# A nanobody against an ester cyclase from Micrococcales

The target, an ester cyclase from Micrococcales or possibly one domain of it: MAESPSKGVVREFYARYPDLGAAVELFADGFVLHGPGGSVSTADDFQQTESVLIAAVPDARITVEEQIAEGEKVATRWSWRGTFQNSWMGLEPTGADIAFTAVVIDRVVDGRIEERWVEADVFGLMSKLGAIPPMQG

The starting binder, a nanobody of 112 residues: EVQLVESGGGLVQAGGSLRLSCVASGITVSDHFMAWYRQPPGNERDWVATIGGLSIDLADSVKGRFTVSRDNAKNTLYLQMNSLEPEDTATYYCWDTASKIWGQGTLVTVSS

In silico complex, binder last:
């Protein structure tokens, strides 16, 4: 009841995940995502990339660990877990349990997520999936 | 069937720039985690950069000087190298993480 309306919007996004069709409805028309390492992506890029991951990890789930809001911005710290069951980015599934964590900042305007900044342990995820090549190939 | 062909290497003075290209066949670069490595003379291969999905990652030694990108229409991976130093002298290799295929490499020599 005393919760920031912006927190509510972002919590709803994570409640809809992994139903990406429903989740991306909370993005504004001009949505922009700033990814790890300085990439810039659209809502369509996000939906396409995440749908490939969810297809590889059908039991994927996010646990929201913490949220802090100030003004229009909401910071969410979460953990992601699942089982690597189908091909992902050309890699063969291992059946391994995989997990990673992230901190995501969302700017919420008029009930929609306008802009997102993602800092995620992508290196940890890639390592568990066997995507980091050895030094001597 | 997978082939990676690097080009763009050469001799450049310190402070200069080069853009390396890696043309791929047998894979679609936008669907894979692709990486750049380099092998300085007489040393082991060192990781330089990775690009895949919504993420880019760069080695600390090249952050602020190098950038990585893709041109999906040309199925090509790029490494833009700015503010080059003699320590950047190496053979640069393209790598596909899924197929574990290396390119042939392209030599970069940075003179002082």
């Amino acid at each position: 009841m005393a919760e920031s309306p912006s927190k509510g919007v972002v919590r709803e996004f994570y409640a809809r995940y992994p139903d990406l069709g429903a989740a991306v409805e909370l993005f504004a028309d001009g949505f922009v995502l700033h990814g790890p390492g300085g990439s810039v992506s659209t809502a369509d890029d996000f939906q396409q990339t995440e749908s490939v991951l969810i297809a590889a990890v059908p039991d994927a789930r996010i646990t929201v660990e913490e949220q802090i809001a100030e003004g229009e911005k909401v910071a969410t710290r979460w953990s992601w877990r699942g089982t690597f069951q189908n091909s992902w980015m050309g890699l063969e599934p291992t059946g391994a349990d995989i997990a990673f964590t992230a901190v995501v900042i969302d700017r919420v305007v008029d009930g929609r997520i306008e802009e997102r900044w993602v800092e995620a342990d992508v290196f940890g995820l890639m390592s568990k999936l066997g995507a980091i090549p050895p030094m001597q190939g | 069937e997978v082939q990676l062909v690097e080009s763009g290497g050469g001799l450049v003075q310190a402070g200069g720039s080069l853009r390396l290209s890696c043309v791929a066949s047998g894979i679609t670069v936008s669907d894979h985690f692709m990486a750049w490595y380099r092998q300085p003379p007489g040393n082991e291969r060192d990781w330089v950069a990775t690009i895949g999905g919504l993420s880019i990652d760069l080695a600390d030694s090249v952050k602020g000087r190098f950038t990585v990108s893709r041109d999906n229409a040309k199925n090509t991976l790029y490494l833009q190298m700015n503010s080059l130093e003699p320590e950047d002298t190496a053979t640069y290799y393209c790598w596909d993480t899924a197929s574990k295929i290396w390119g042939q490499g392209t030599l970069v020599t940075v003179s002082s």

The site was largely hydrophobic. It took in a target loop from Trp88 to Leu91, a helix bearing Val122, Phe123 and Met126, and the stretch from Ala131 to Pro133 just beyond it. The nanobody's CDR2 also reached a more polar area around the target's Ser39, Asp45 and Thr49.

Every structure and outcome here came from a model's prediction, and none from an experiment. Residues are numbered sequentially along each chain, without an antibody numbering scheme. Each mutant was built on the best design so far, the incumbent, and compared with it.

## The base of CDR3, CDR1 and the far end of CDR2

We began with isoleucine in place of the binder's Trp95, whose ring lay against the target's Pro133. The predicted consequence was preserved binding, and the starting design remained the incumbent. Isoleucine found no lasting partner, while the binder's Thr50 picked up the target's Phe123. The tryptophan contact was apparently dispensable, or else compensated.

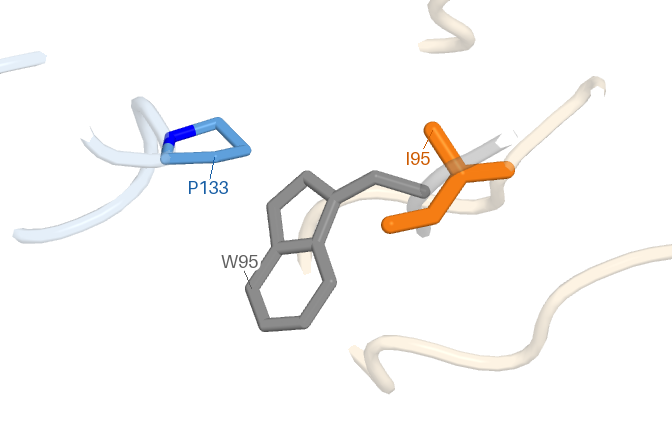
Isoleucine in place of Trp95 near the target's Pro133, with the old side chain gray, the new one orange and target residues blue. In every panel, a dashed line is a polar contact in that particular model; the description keeps to bonds found in a majority of the models.

Next came threonine in place of Asp31, a CDR1 residue that only grazed the target's Met89 and Gly90. Predicted binding by this mutant resembled that of the incumbent, which stayed. Threonine merely brushed Met89, so the lost charge probably mattered little at so marginal a position.

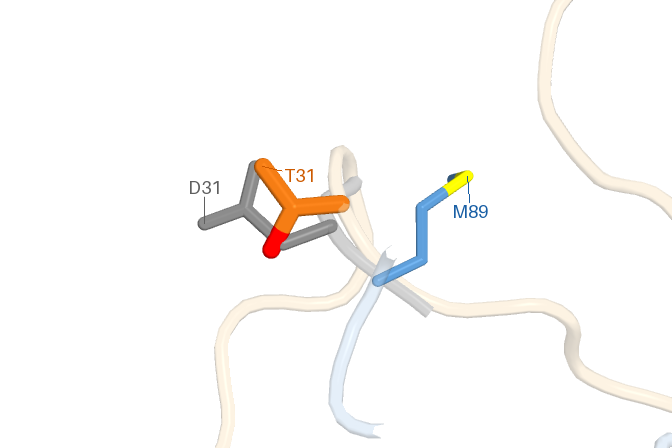
Threonine in place of Asp31, beside the target's Met89.

Then three edits came together: glutamate in place of Asp31, valine in place of Phe33, and valine in place of Asp57. Phe33 had rested on the target's Trp88, Met89 and Met126, while Asp57, in CDR2, had hardly reached the target's Phe123. With these edits, binding was expected to strengthen greatly, and the mutant became the incumbent.

The nanobody shifted its pose. Glu31 remained marginal, but Val33 settled against the target's Trp88, Met89, Leu91 and Ala131 and formed a backbone-to-backbone hydrogen bond with Met89. Val57 met the target's Val122, Phe123, Met126 and Ile132, and framework Trp47 joined it on Phe123 and Ile132. In exchange, CDR2 gave up hydrogen bonds to the target's Pro36 and Ser39.

Plausibly, the smaller residue at 33 let the backbones approach, and removing the charge at 57 spared the cost of burying a carboxylate among nonpolar groups. No edit was tested alone, however, so the credit belonged to the set.

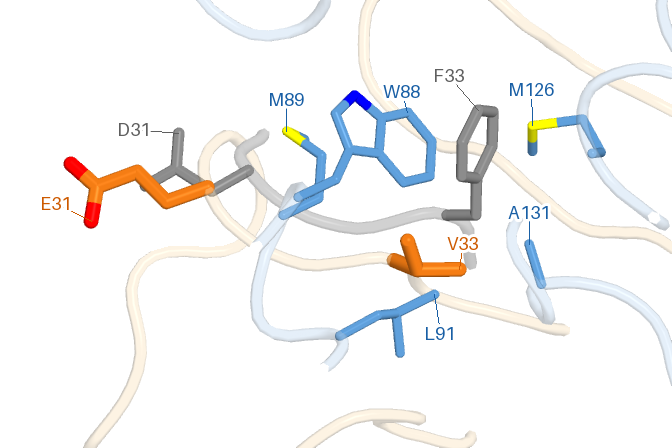
Valine in place of Phe33 and glutamate in place of Asp31, with the target's Trp88, Met89, Leu91, Met126 and Ala131.

## Around the target's Trp88 to Leu91 loop

In CDR3 we tried leucine in place of Ala98, which sat on the target's Gly90. It seemed from the prediction that this edit left affinity lower, and it was dropped. Leucine still touched only Gly90, while the binder's Val33 lost both its packing and its hydrogen bond with the target's Met89. A long, branched side chain may have nudged the loop away from CDR1.

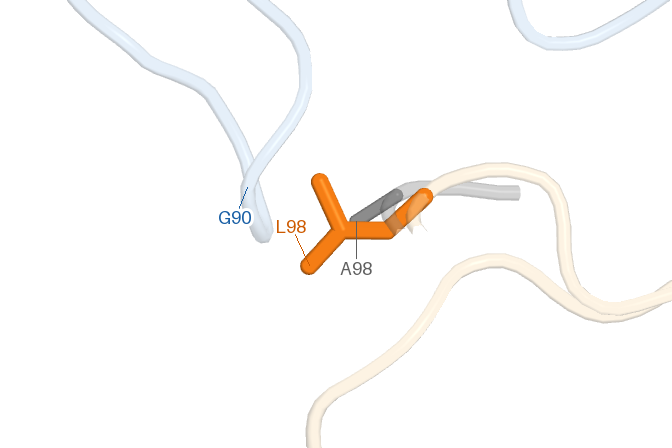
Leucine in place of Ala98, next to the target's Gly90.

The same leucine in place of Ala98 was then paired with tyrosine in place of Leu54, a CDR2 residue resting on the target's Thr49. The predicted consequence was greatly weakened binding, so the incumbent stood. Both residues kept their partners, and Val33 again lost its hydrogen bond. Since Leu98 alone had cost less, the tyrosine probably added to the damage, though the contacts did not show how.

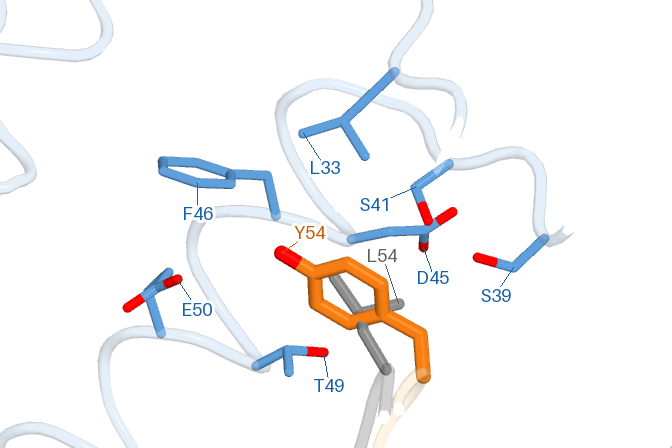
Tyrosine in place of Leu54, among target residues including Ser41, Asp45, Phe46 and Thr49.

Now consider leucine in place of Val33, the residue nestled among the target's Trp88, Met89, Leu91 and Ala131. Predicted binding by this mutant trailed that of the incumbent, and valine stayed. Leucine kept three of those partners but lost Met89, hydrogen bond included, and the binder's Thr50 came off the target's Ala131. One extra carbon and a different branch point were apparently enough to spoil a close fit.

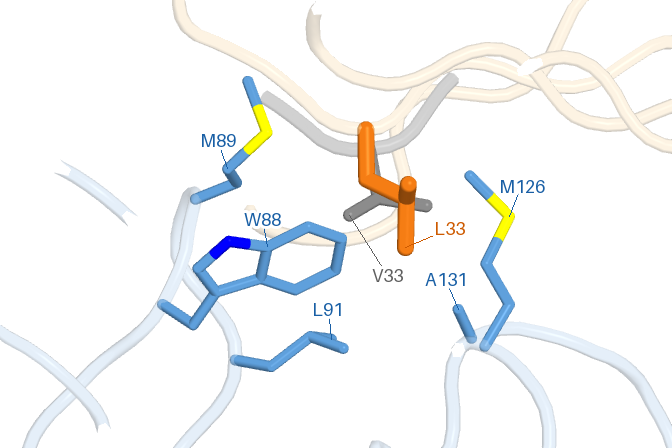
Leucine in place of Val33, with the target's Trp88, Met89, Leu91, Met126 and Ala131.

Another mutant combined proline in place of Glu31, alanine in place of Leu54, and serine in place of Thr97. The old residues had, respectively, grazed the target's Met89 and Gly90, rested on its Thr49, and leaned on its Leu91. With these edits, binding was expected to weaken sharply, and none was kept.

Ser97 held on to Leu91 and added a hydrogen bond to the backbone of Met89. But Ala54 had no stable contact, Pro31 only skimmed Met89, and Val33 stopped packing on it. Lost nonpolar contact may have outweighed the new bond, although the blame could not be divided among the edits.

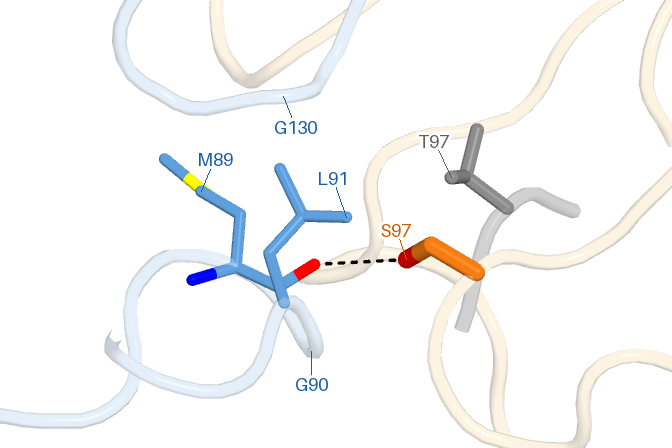
Serine in place of Thr97, with the target's Met89, Gly90, Leu91 and Gly130.

Then came alanine in place of Ser30, a CDR1 residue with only a glancing contact to the target's Met89. It seemed that this edit left predicted affinity about where it was, and the incumbent stayed. Alanine was just as peripheral, which suggested that the serine hydroxyl had contributed little.

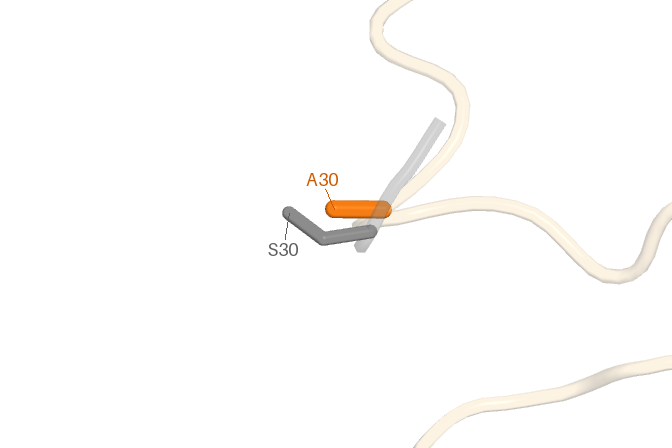
Alanine in place of Ser30, with no target residue near enough to be drawn.

## CDR2, the target's helices and the edge of CDR1

We moved to leucine in place of Val57, which lay against the target's Val122, Phe123, Met126 and Ile132. The predicted consequence was weakened binding, and the edit was set aside. Leucine retained only Phe123 and Met126. The binder's Leu54 found new partners in the target's Trp88, Leu125 and Met126, but Val33 lost its hydrogen bond and its contact with the target's Leu91. The longer side chain seemed to unsettle the fit well beyond its own position.

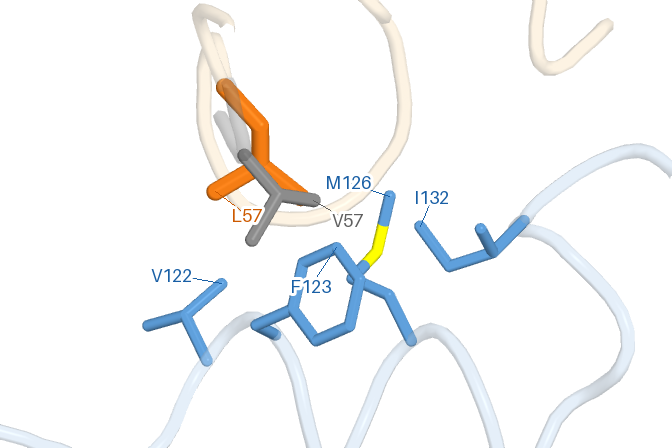
Leucine in place of Val57, with the target's Val122, Phe123, Met126 and Ile132.

Next we had isoleucine in place of both Ser30, at the fringe of the target's Met89, and Leu54, on its Thr49. Predicted binding by this mutant resembled that of the incumbent, so neither edit was retained.

Ile30 reached the target's Asp45 and Thr49, and Glu31 hydrogen-bonded to its Gln48. Ile54 moved to the target's Leu33, and CDR2 recovered its hydrogen bonds to Pro36 and Ser39. Meanwhile Val33 lost its hydrogen bond and Trp47 left the target's Phe123. It looked like a trade between the two sides of the site.

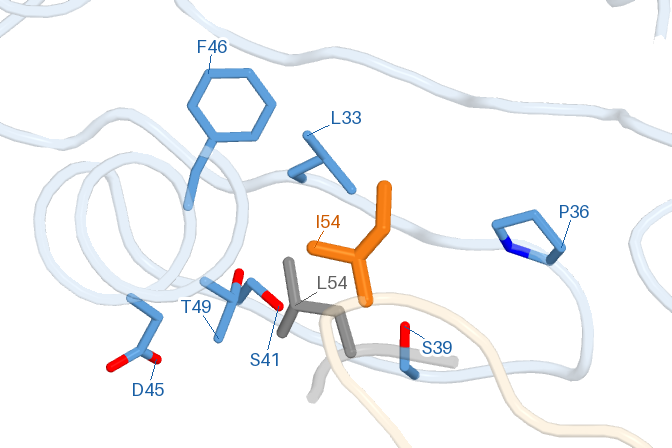
Isoleucine in place of Leu54, among target residues including Leu33, Pro36, Ser39 and Thr49.

With serine in place of Gly52, the edit fell on a CDR2 residue that had only skimmed the target's Trp88, Met89 and Met126. Binding was expected to persist essentially unchanged, and the incumbent stayed. Serine packed on Trp88, and the backbone of the binder's Gly53 hydrogen-bonded to the target's Thr49. However, Ser55 and Val57 let go of the target's Met126 and Val122, respectively, perhaps cancelling the gain.

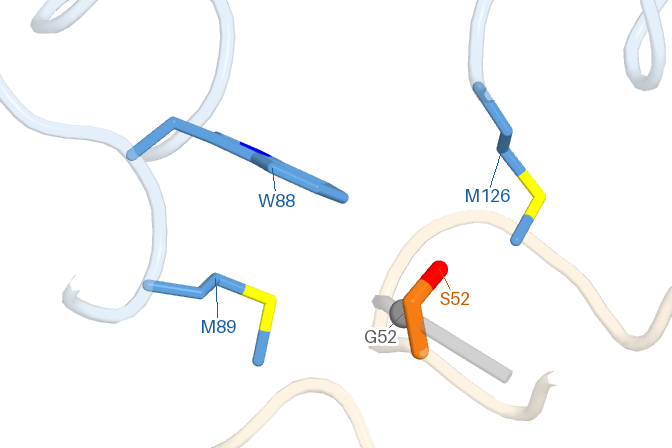
Serine in place of Gly52, with the target's Trp88, Met89 and Met126.

Asparagine in place of Gly52 followed, together with isoleucine in place of Ser30, both old residues having had only faint contacts. This pair also seemed to leave predicted affinity where it was, and it was not kept. Asn52 packed on the target's Trp88 and Met126, and Ile30 again reached its Asp45 and Thr49. Yet Val33 lost its hydrogen bond and Val57 lost the target's Ile132. Position 52 evidently had room for a side chain, but contacts again seemed to be exchanged more than added.

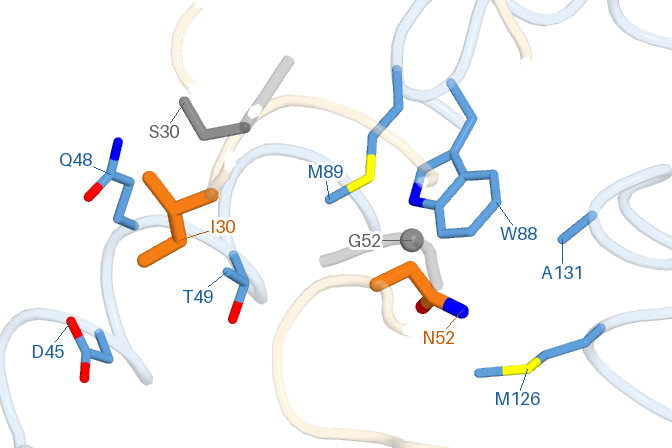
Asparagine in place of Gly52 and isoleucine in place of Ser30, with target residues including Asp45, Thr49, Trp88 and Met126.

Another mutant carried threonine in place of both the peripheral Ser30 and Ser55, which touched the target's Met126. It also had leucine in place of Val57, on the patch around the target's Phe123. The predicted consequence was weakened binding, and the incumbent held.

Thr30 stayed peripheral, Thr55 added the target's Val122, and this time Leu57 kept all of valine's partners. Still, as with Leu57 alone, Val33 lost its hydrogen bond and Thr50 left the target's Met126. That recurrence made the leucine the likeliest cause.

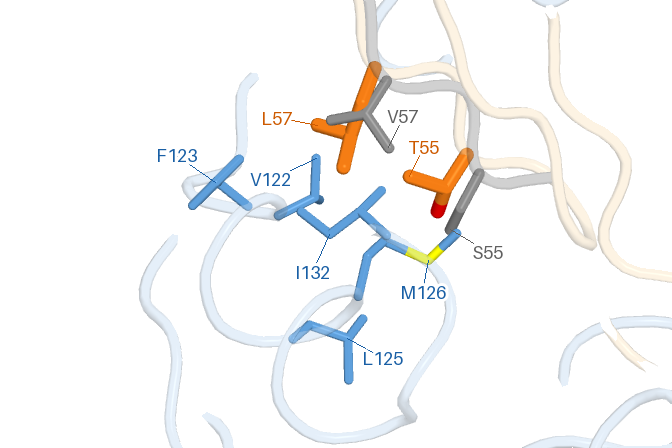
Leucine in place of Val57 and threonine in place of Ser55, with the target's Val122, Phe123, Leu125, Met126 and Ile132.

## CDR3 and CDR1 along the target's loop

We returned to CDR3 with proline in place of Ala98, the residue on the target's Gly90. Predicted binding by this mutant surpassed that of the incumbent, and it took over. Proline touched both Gly90 and Leu91, and the neighbouring contacts held. Where leucine had projected outward, a compact ring probably added surface without crowding, and it may also have stiffened CDR3.

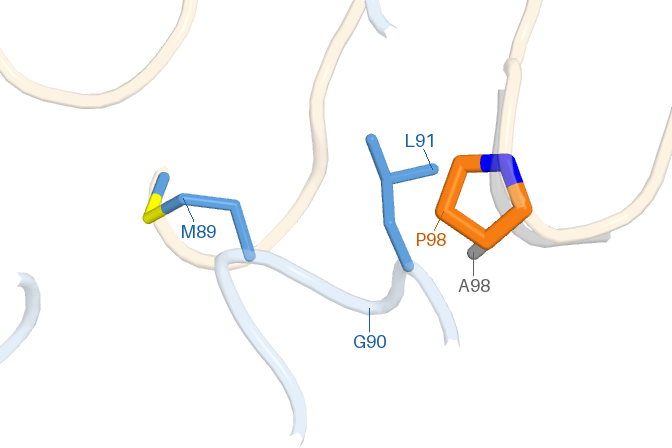
Proline in place of Ala98, with the target's Met89, Gly90 and Leu91.

Then came phenylalanine in place of Val33, against the target's Trp88 to Leu91 loop, with arginine in place of Ser55, on its Met126. With these edits, binding was expected to weaken greatly, and both were discarded.

Phe33 kept all of valine's contacts and added Met126. Arg55 packed on Trp88 and Met126 and formed a salt bridge with the target's Glu50. The contacts alone therefore did not explain the result. Crowding at 33 or a charge in nonpolar surroundings at 55 could have been responsible, but the two were not separated.

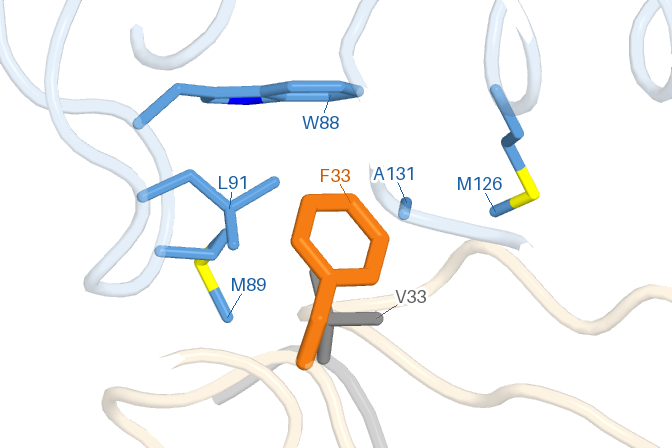
Phenylalanine in place of Val33, with the target's Trp88, Met89, Leu91, Met126 and Ala131.

## The tip of CDR2

Here we had alanine in place of Gly52, which skimmed the target's Trp88, Met89 and Met126, and leucine in place of Ser55, which touched Met126. The pair seemed to leave predicted affinity higher, and the mutant became the incumbent. Ala52 packed on Trp88 and Met89, while Leu55 spanned the target's Val122 and Met126. Both put nonpolar carbon against nonpolar surface without displacing other contacts, a likely reason for a gain that neither could claim alone.

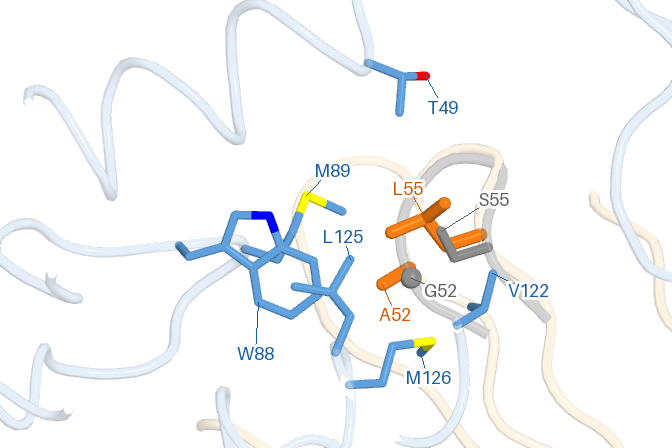
Leucine in place of Ser55 and alanine in place of Gly52, with target residues including Trp88, Met89, Val122 and Met126.

Between them we tried methionine in place of Gly53, which had scarcely reached the target's Met89. The predicted consequence was strengthened binding, and the edit was kept. Methionine lay against the target's Gln48, Thr49, Val52 and Met89, and the binder's Leu54 gained the target's Ser41. The flexible side chain appeared to fill space between the helix and the loop that glycine had left empty.

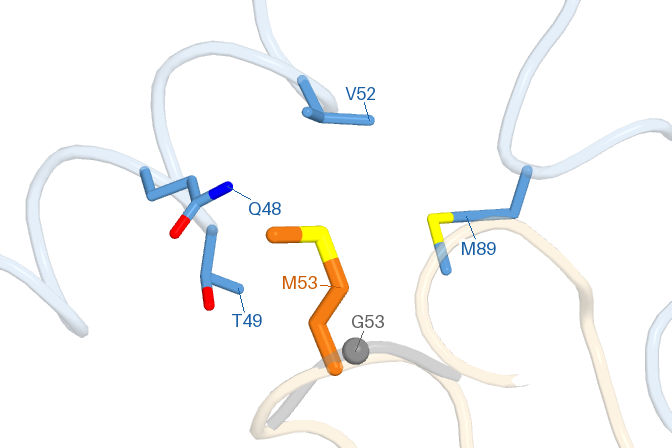
Methionine in place of Gly53, with the target's Gln48, Thr49, Val52 and Met89.

## The whole interface

That mutant was the best overall, with a confidently modelled interface and predicted binding far stronger than at the start. It carried the new residues Glu31, Val33, Ala52, Met53, Leu55, Val57 and Pro98.

Its sequence: EVQLVESGGGLVQAGGSLRLSCVASGITVSEHVMAWYRQPPGNERDWVATIAMLLIVLADSVKGRFTVSRDNAKNTLYLQMNSLEPEDTATYYCWDTPSKIWGQGTLVTVSS

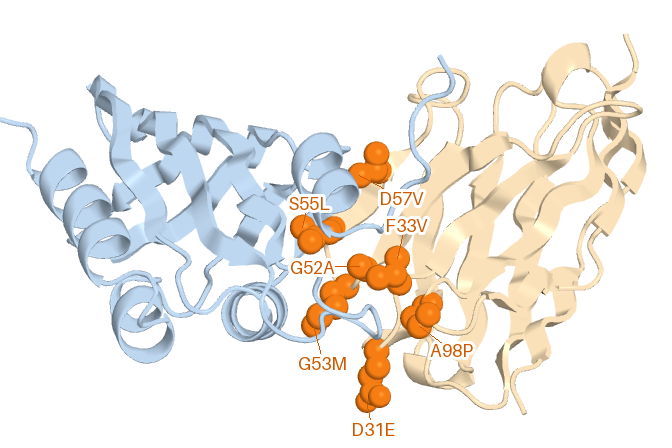
The whole final complex, with the target pale blue, the binder pale orange, and side chains that differ from the start as orange spheres.

So what did this target want? The predictions favored nonpolar side chains of closely matched size. Along the target's Trp88 to Leu91 loop, that meant valine at binder position 33, with its backbone bonded to Met89, and a compact proline at 98, beside Thr97. On the target's Val122, Phe123, Met126 and Ile132, it meant valine at 57, supported by Trp47 and Thr50. At the tip of CDR2, the predictions favored a small alanine at 52 together with leucine at 55, methionine reaching from 53 toward the target's Gln48 to Val52 helix, and leucine retained at 54. Positions 30, 31 and 95 appeared to offer little.

The predictions disfavored leucine at 33, 57 and 98, where its shape seemed to disturb neighbouring contacts. They also cautioned against tyrosine or alanine at 54, and against phenylalanine at 33 with arginine at 55, although these were seen only in combinations. A new hydrogen bond or salt bridge did not guarantee stronger predicted binding. Once the pose had shifted, the edits the predictions rewarded added packing while leaving the existing fit intact.